The target is a bacterial luciferase-like domain-containing protein, possibly just one domain of it. Its binding site is mostly helical, with a little strand and loop, and the binder is an antibody Fv.

Target sequence: MFYYLTEDRRQAEELLVEVVSPTLGRSVELLRERLLIGTPAECAEKLTRLQAAGVQRVFLWPVEDETSQLVRFHEQVLPQLPS

Starting design: VH: EVQLQESGPSLVKPSQTLSLTCSVTGDSITRSPWSWIRKFPGNKLEYMGYIAMNGNTYYHPSLKSRISITRDTSKNQYYLQLNSVTTEDTATYYCASRRRYVWGAGTTVTVSS VL: DIVLTQSPATLSVTPGDSVSLSCRASQSNSSYPHWYQQKSHESPRLLIKYADERASGIPSRFSGSGSGTDFTLSINSVETEDFGMYFCQQNGNLQATFGGGTKLEIK

Predicted starting complex, target first:
């Protein structure tokens, strides 16, 4: 599952339209709803919903800025998840 | 700085294949979509197609039977091949970066006997 | 397929006039369009991203607006260097398309 953590909504939309949609061959509308591209809080909410639906493992791929995105996920998303 | 440069023939005969190269410096062609666009006499632009970071290609519907966009990541180059050209394919051809909004200078290709 | 329809096809003005160029998308799920300027013998130049975000280095006399299917490029007080072609362009739904263009010419 692709992810990118940003507070910049324009950047999130640009990544969906210009990078992720062409790579996955899917519409931006579908991907905006299903992928972890947005704020840490939005991403934590989506992951919590997947856990409640029975999903136990998710493979994560940062869209870009790999090292900084891994650090941000660990610091800003994981603490918001239920144990 | 990102720079793009088109190269290839300026004259192609009808029924032949037009082949162009885009050489990219200052960015990797594996990180964003890269495009081919042409401008016809009469100043109309056509978005011919693009290649995504994983190699998937997307083509203008009217060109799907004749167009191929490929790349060589080791040379940081991508390519246009347009088969079975006619005089209606006479245009200025541009390569472009979708993420950087940077275009090559363009190369004019004339299709003539 | 997403079609962008630009109007008018030609717009003749005197420097100092203010003008508006129209771009209409055939579907509401298109991306918000970019606007490009192309002068004779030059490559297209990005003016506006995603309907309303002016690109770096673009004069403030250029602005974009619109939503849904109707988009506008405005040029306040046209200058002599502004004459040329203007195109809208969108990348939505895996389809990259240009509008037919508007020619801005001196009256």
């Amino acid at each position: 599952m692709f992810y990118y953590l940003t507070e910049d909504r324009r950047q999130a939309e640009e990544l969906l339209v210009e990078v992720v949609s062409p790579t996955l061959g899917r519409s931006v509308e579908l991907l905006r709803e299903r992928l972890l591209i947005g704020t840490p809080a939005e991403c934590a909410e989506k992951l919590t919903r997947l856990q409640a639906a029975g999903v136990q493992r998710v493979f994560l791929w940062p869209v870009e800025d790999e090292t900084s995105q891994l650090v941000r996920f660990h610091e800003q998303v994981l603490p918001q998840l239920p144990s | 700085e990102v720079q793009l440069q088109e190269s290839g023939p300026s004259l192609v005969k009808p029924s032949q294949t037009l082949s162009l190269t885009c050489s990219v410096t200052g960015d990797s062609i594996t990180r964003s979509p890269w495009s081919w666009i042409r401008k016809f006499p009469g100043n109309k632009l056509e978005y011919m197609g693009y290649i995504a970071m994983n190699g998937n290609t997307y083509y203008h519907p009217s060109l799907k039977s004749r167009i191929s966009i490929t790349r060589d990541t080791s040379k940081n180059q991508y390519y246009l091949q347009l088969n079975s050209v006619t005089t209606e394919d006479t245009a200025t051809y541009y390569c472009a970066s979708r993420r950087r909004y940077v275009w090559g200078a363009g190369t004019t290709v004339t299709v003539s006997s | 397929d997403i079609v962008l329809t630009q109007s008018p096809a030609t717009l003749s003005v005197t420097p100092g006039d203010s003008v508006s160029l129209s771009c209409r998308a055939s579907q509401s799920n298109s991306s918000y369009p970019h606007w490009y300027q192309q002068k004779s013998h030059e490559s297209p130049r990005l003016l506006i991203k995603y309907a309303d975000e002016r690109a770096s280095g673009i004069p403030s006399r250029f602005s974009g607006s619109g939503s849904g299917t109707d988009f506008t490029l405005s040029i306040n007080s046209v200058e002599t260097e502004d004459f040329g072609m203007y195109f809208c362009q969108q990348n939505g739904n895996l389809q990259a398309t240009f509008g037919g263009g508007t020619k801005l010419e001196i009256k």

The site is rich in glutamates, including Glu14, Glu18 and Glu64, and also offers Arg10 and an uncharged stretch at Val17, Val19, Pro22 and Thr23. Binder residues carry H: for the heavy chain or L: for the light, while target residues have no prefix. Numbering runs sequentially along each chain, not by an antibody scheme.

All structures and outcomes here are computer predictions, not measurements. Each design is made from, and compared with, the best one so far, called the template.

## Design 1

How does predicted binding shift, if at all, with H:R99N/L:Y50L? It hardly shifts, so the template stays. In CDR-H3, asparagine keeps the arginine's contact with Val19 but loses Glu18 and the salt bridge to Glu64. In CDR-L2, leucine still rests on Glu14 but gives up Arg10 and the hydrogen bond to Glu18. The contacts don't explain why these losses cost so little.

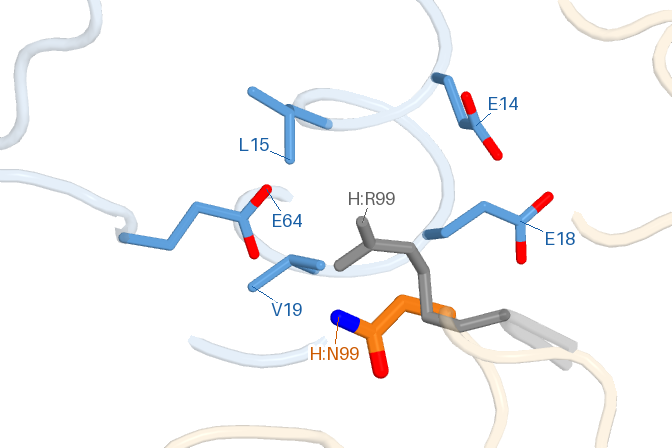
H:R99N near Glu18, Val19 and Glu64, with the old side chain gray, the new one orange and target residues blue. Here and below, any dashes link polar atoms that lie close in one sampled model; a bond that most other predictions lack is treated as absent in the text.

## Design 2

Suppose H:M53I/H:R98M were present: would the model call this a poorer binder? Yes, a far poorer one, with no reliable placement on the target. In the template, H:Met53 of CDR-H2 lies against Phe2, Val19 and Thr23, while H:Arg98 of CDR-H3 pairs with Glu18 and hydrogen-bonds to the Val17 backbone. Methionine can replace neither polar interaction, and branched isoleucine may also fit badly.

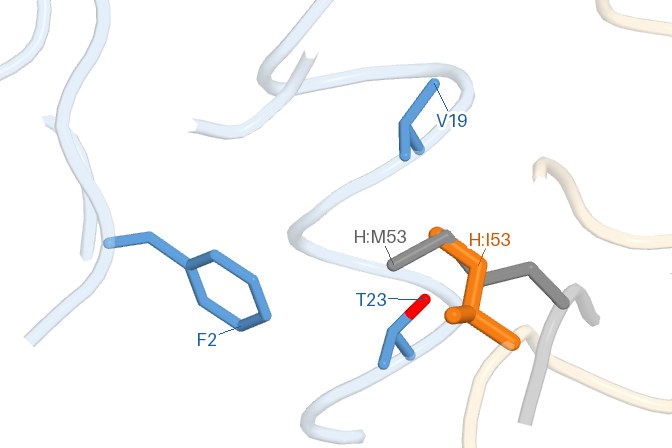
H:M53I beside Phe2, Val19 and Thr23.

## Design 3

Would H:R31H/H:R98W be a gain or a loss for predicted binding? A large loss, leaving the binder's position uncertain. The template's arginines form salt bridges, H:Arg31 of CDR-H1 with Glu66 and H:Arg98 with Glu18. Histidine is mostly neutral and tryptophan uncharged, so the design probably lacks the positive charge these glutamates attract.

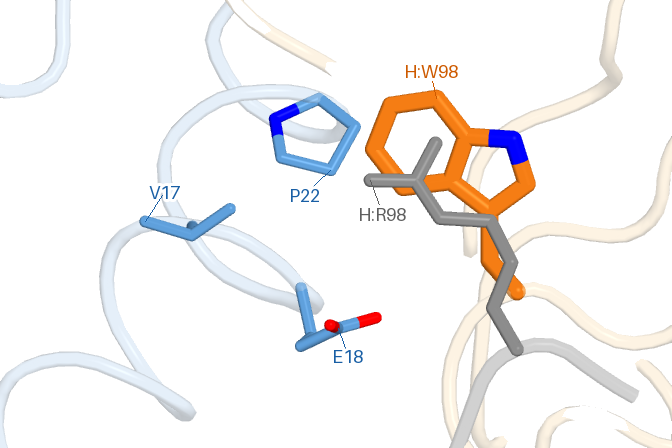
H:R98W beside Val17, Glu18 and Pro22.

## Design 4

What happens to modelled binding if we go with H:N54T/L:N91R? It gets weaker. In CDR-L3, arginine turns a hydrogen bond with Glu18 into a salt bridge. In CDR-H2, threonine still touches Thr23, but both it and neighboring H:Asn56 lose the bonds to that residue's backbone. A new charge pair evidently does not guarantee a gain.

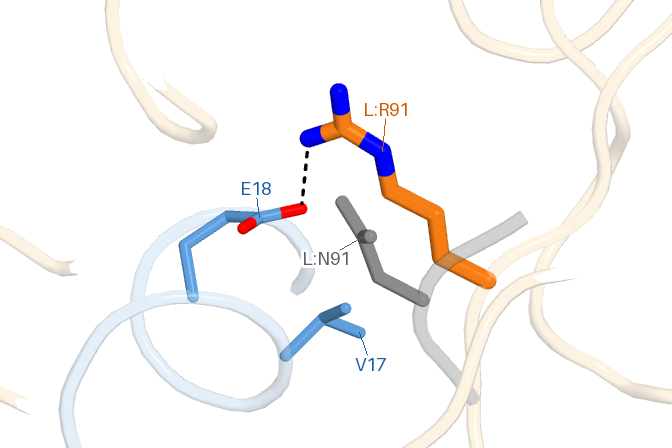
L:N91R beside Val17 and Glu18.

## Design 5

Could H:P33Y/H:N54S give a tighter predicted hold? No, a much looser one, and no dependable pose emerges. H:Pro33 of CDR-H1 sits against Glu18 and Pro22, where a tyrosine ring may be too large. Serine may also be too short to reproduce the bond from H:Asn54 to the Thr23 backbone.

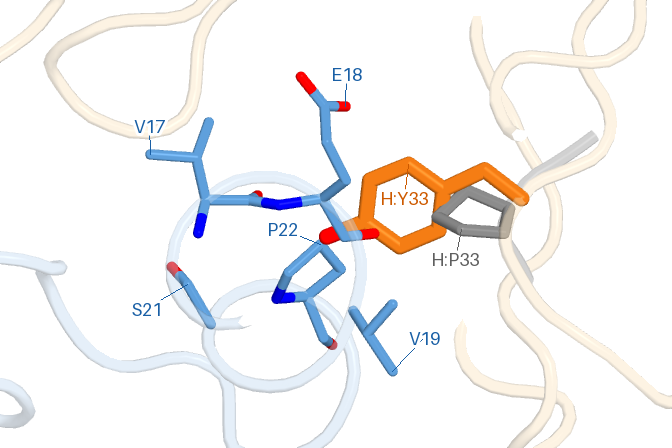
H:P33Y, laid onto the earlier design's pose, near Glu18, Val19 and Pro22.

## Design 6

Does L:P33L/L:Q95P tend to improve or spoil predicted binding? It improves it, and this design becomes the template. Neither position, in CDR-L1 and CDR-L3 respectively, touches the target consistently before or after. Elsewhere, H:Pro33 gains Val19, H:Ala52 moves its contact from Pro22 to Thr23, and H:Tyr50 takes over from H:Tyr58 in bonding to the Pro22 backbone. Moving a proline from one loop to another may reshape the binding surface indirectly.

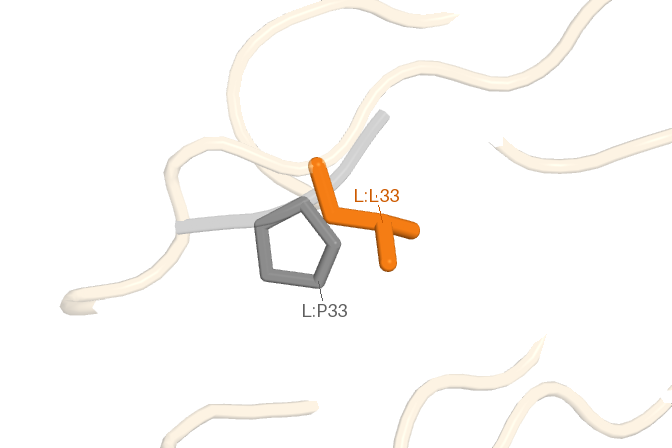
L:P33L, with no target residue close enough to draw.

## Design 7

How does predicted binding shift with H:Y101G/L:Y50W? It shifts sharply downward. In the current template, H:Tyr101 of CDR-H3 lies on Glu14 and Glu18 and hydrogen-bonds to Glu14; glycine keeps none of this. At L:50, tryptophan touches Arg10, Glu13 and Glu14 but abandons Val17 and the bond to Glu18. Since design 1 tolerates losing L:Tyr50, the glycine is a plausible suspect, though the bulky tryptophan may contribute.

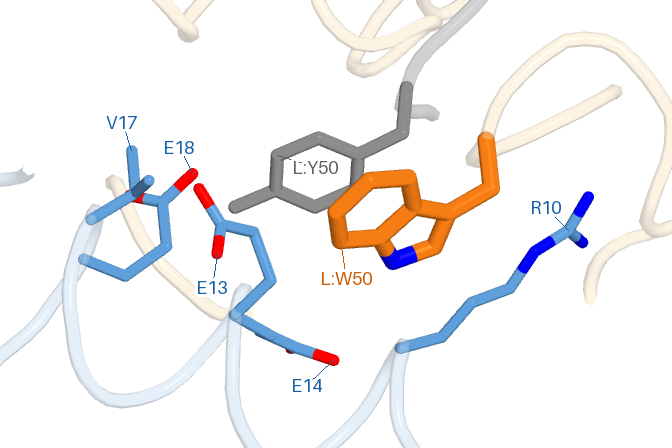
L:Y50W among Arg10, Glu13, Glu14, Val17 and Glu18.

## Design 8

Suppose L:K49T/L:E53T were present: would this be a poorer binder in the model? Yes, much poorer. Framework residue L:Lys49 pairs with Glu14, and L:Glu53 of CDR-L2 with Arg10. The threonines lose those salt bridges, the first only grazing Arg10 and the second hydrogen-bonding to it. H:Tyr101 also lets go of Glutamate 14 and bonds to Glu18. Short, neutral side chains seem poor substitutes for matched charges here.

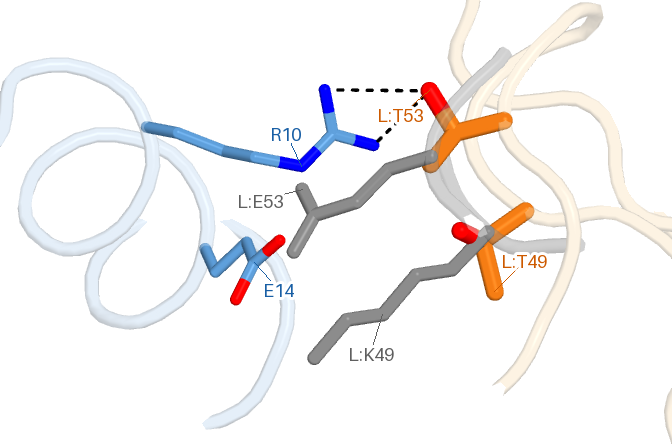
L:K49T/L:E53T beside Arg10 and Glu14.

## Design 9

Would H:Y101E/L:D52R be a gain or a loss for computed binding? A heavy loss, without a trustworthy pose. Glutamate replaces the ring lying on Glu14 and Glu18, and arginine replaces a CDR-L2 aspartate paired with Arg10. Both would face their own charge, so repulsion is a likely cause.

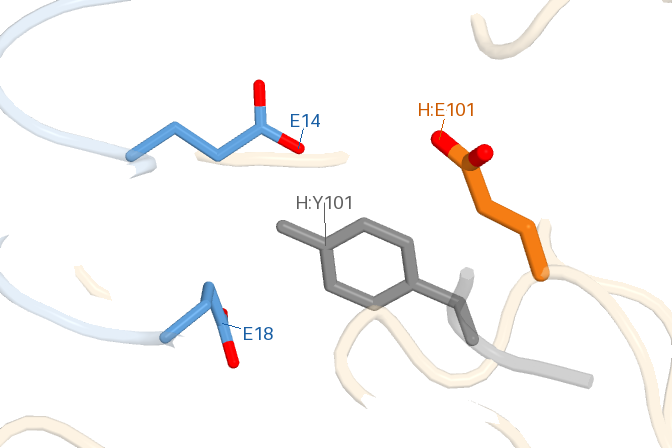
H:Y101E beside Glu14 and Glu18.

## Design 10

What happens to predicted binding with H:Y101L/L:Y50E? It gets far weaker, and the model cannot place the binder with confidence. The template's tyrosines cover Glu14 and Glu18, offering hydroxyls to their carboxylates. Leucine has no such donor, and glutamate presumably adds unwelcome charge to an acidic patch.

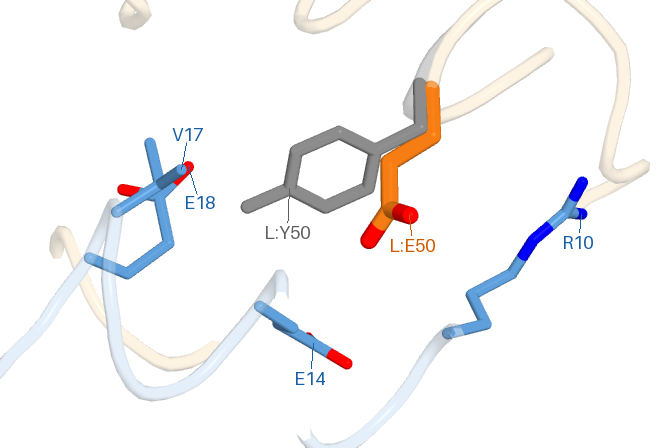
L:Y50E near Glu14, Val17 and Glu18.

## Design 11

Could H:Y50I/L:Y32R tighten the modelled hold? No, it loosens greatly, with no settled pose. H:Tyr50 of CDR-H2 rests on Pro22 and bonds to its backbone, which an isoleucine side chain cannot do. L:Tyr32 of CDR-L1 touches Val17 and hydrogen-bonds to Glu13 and Arg32. A hydroxyl can serve either charge, whereas arginine might suit Glu13 yet repel Arg32.

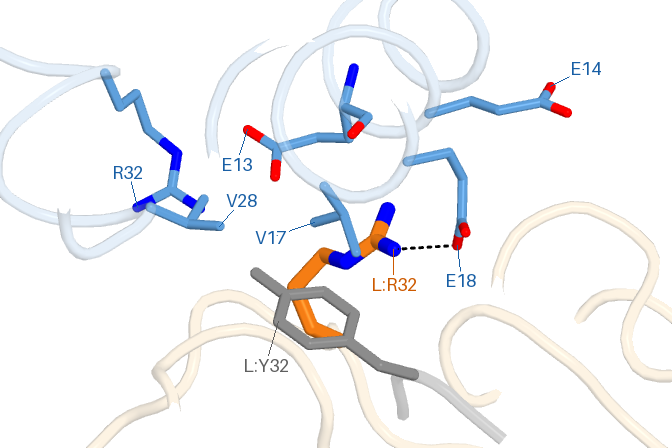
L:Y32R near Glu13, Val17 and Arg32.

## Design 12

Does H:A52K/L:D52Y tend to improve or spoil predicted binding? It spoils it badly, and no convincing complex forms. H:Ala52 of CDR-H2 sits against Thr23, probably with little room for a long, charged lysine. Tyrosine also removes the charge that pairs L:Asp52 with Arg10.

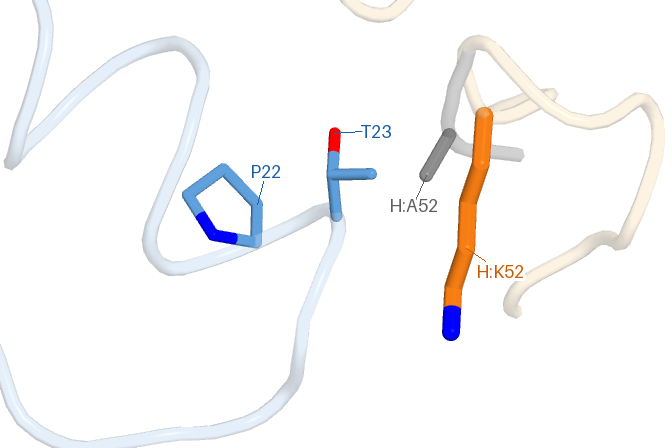
H:A52K beside Pro22 and Thr23.

## Design 13

How does computed binding shift with L:S30K/L:A96L? It shifts upward, making this the new template. Neither the CDR-L1 position nor the CDR-L3 position makes a lasting target contact, before or after. H:Tyr101, however, gains a hydrogen bond to Glu18, and L:Lys49 now also presses against Glu14. Leucine may brace the loops, or lysine may favor the acidic surface from a distance.

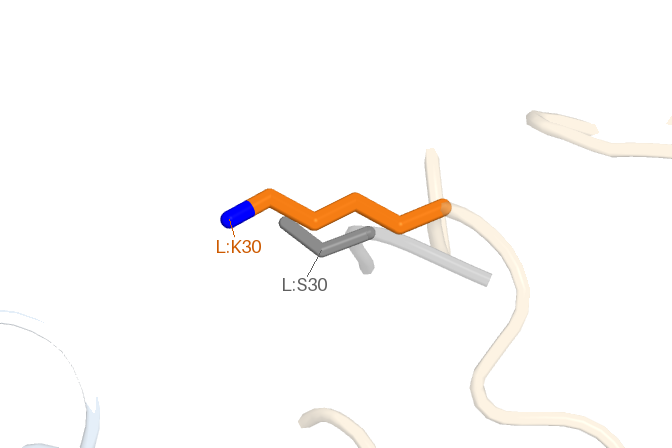
L:S30K, with no target residue near enough to show.

## Design 14

Suppose H:N54Q/H:Y101D were present: would the predicted binder be poorer? Yes, by a wide margin. The longer glutamine still touches Thr23 but misses its backbone, and aspartate loses the tyrosine's hold on Glu14 and Glu18, perhaps repelled by them. H:Pro33 and H:Tyr50 shed contacts too, and new hydrogen bonds from H:Met53 and H:Asn56 apparently cannot compensate.

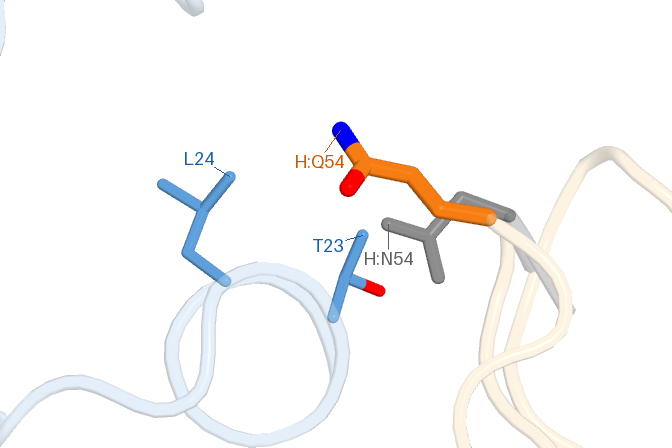
H:N54Q beside Thr23 and Leu24.

## Design 15

Would H:R98F/H:Y101S be a gain or a loss for modelled binding? A loss. Phenylalanine still touches Glu18 but lacks the arginine's salt bridge and its contacts with Val17 and Pro22, while serine makes no lasting contact. H:Arg99 switches its salt bridge from Glu14 to Glu18, which may soften the damage, but L:Glu53 ends up near the like charge of Glu14.

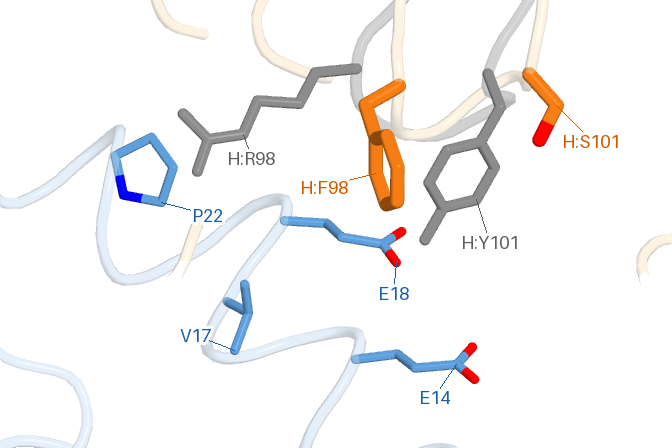
H:R98F/H:Y101S near Glu14, Val17, Glu18 and Pro22.

## Design 16

What happens to predicted binding if we go with H:R100A/L:Y32S? It drops steeply. H:Arg100 of CDR-H3 only brushes Glu64, whereas L:Tyr32 bonds to Glu13 and lies against it and Val17. Neither replacement keeps a steady contact, and H:Tyr101 and L:Tyr50 lose some packing. The missing ring looks the likelier cause, although the lost charge could matter.

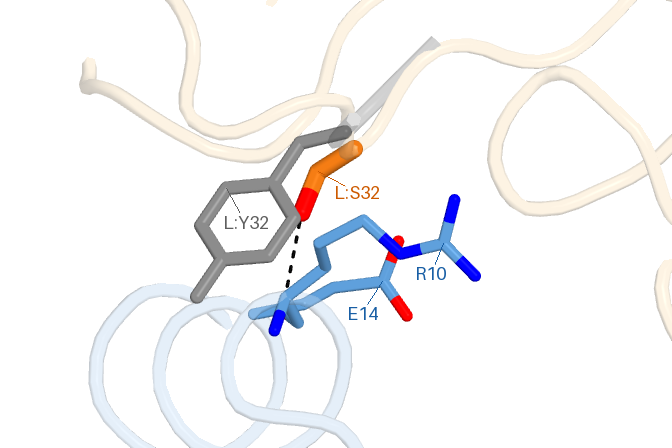
L:Y32S, with the old binder laid onto the new pose, near Arg10 and Glu14.

## Design 17

Could H:Y50L/H:Y101I give a tighter hold in the model? No, a far looser one. Leucine just skims Pro22 and isoleucine just skims Glu18, with the tyrosines' hydrogen bonds gone. The salt bridge from H:Arg98 to Glu18 disappears as well. Hydrophobic bulk alone seems unable to replace these rings and hydroxyls.

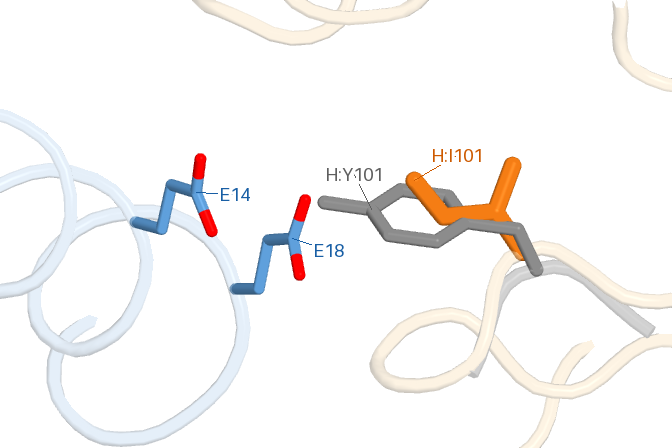
H:Y101I beside Glu14 and Glu18.

## Design 18

Does H:P33V/L:N91V tend to improve or spoil predicted binding? It improves it, and both edits are kept. Valine at H:33 retains Val19 and Pro22 while releasing Glu18. Valine at L:91 trades a hydrogen bond to Glu18 for contact with Val17. Compact nonpolar side chains on nonpolar partners may explain the gain, even though H:Tyr101 loses its bond to Glu18.

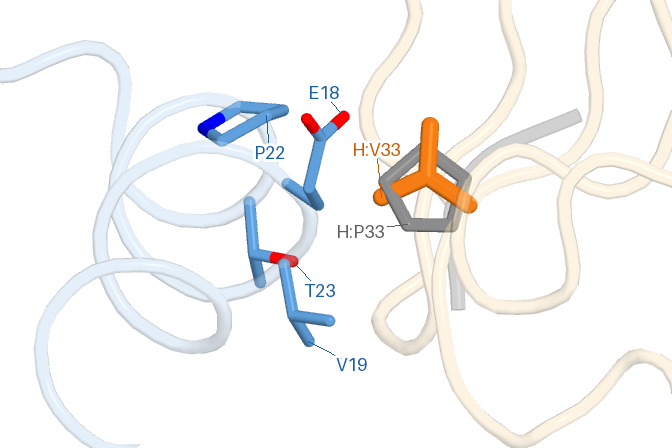
H:P33V near Glu18, Val19, Pro22 and Thr23.

## What the target wants

The best design overall is design 18, carrying H:P33V/L:S30K/L:P33L/L:N91V/L:Q95P/L:A96L. It is predicted to bind far better than the starting design, with a confidently modelled interface in which L:Lys30 now pairs with Glu29.

Final design: VH: EVQLQESGPSLVKPSQTLSLTCSVTGDSITRSVWSWIRKFPGNKLEYMGYIAMNGNTYYHPSLKSRISITRDTSKNQYYLQLNSVTTEDTATYYCASRRRYVWGAGTTVTVSS VL: DIVLTQSPATLSVTPGDSVSLSCRASQSNKSYLHWYQQKSHESPRLLIKYADERASGIPSRFSGSGSGTDFTLSINSVETEDFGMYFCQQVGNLPLTFGGGTKLEIK

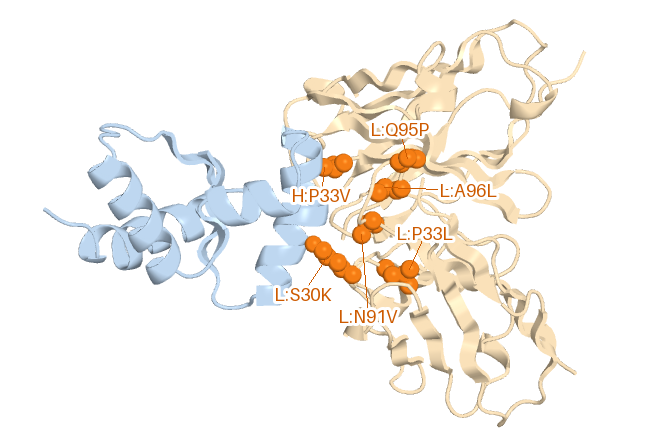
The final complex, with the target pale blue, the binder pale orange and side chains that differ from the start as orange spheres.

Because the edits come in pairs, preferences at single positions are inferences. Around Glu13, Glu14 and Glu18, the predictions favor tyrosines and positive charges, especially H:Tyr101, H:Arg98, L:Tyr32 and L:Lys49. Every design that replaces H:Tyr101 or H:Arg98 fares worse. H:Arg99 and L:Tyr50 also contact this patch, but appear more replaceable, at least in the starting design. At the edges, the predictions favor opposite charges, with L:Glu53 facing Arg10 and H:Arg31 facing Glu66.

On the uncharged stretch, they favor compact valines at H:33 and L:91, a small residue at H:52, methionine at H:53, and H:Tyr50 and H:Asn54 to bond with the backbone of Pro22 and Thr23. Loop positions outside the contact surface, such as L:33, L:95 and L:96, are also worth varying.

The predictions argue against acids facing Glu14 and Glu18, arginine facing Arg10, bulky side chains at H:33 or H:52, and giving up the tyrosines at H:50, H:101 and L:32.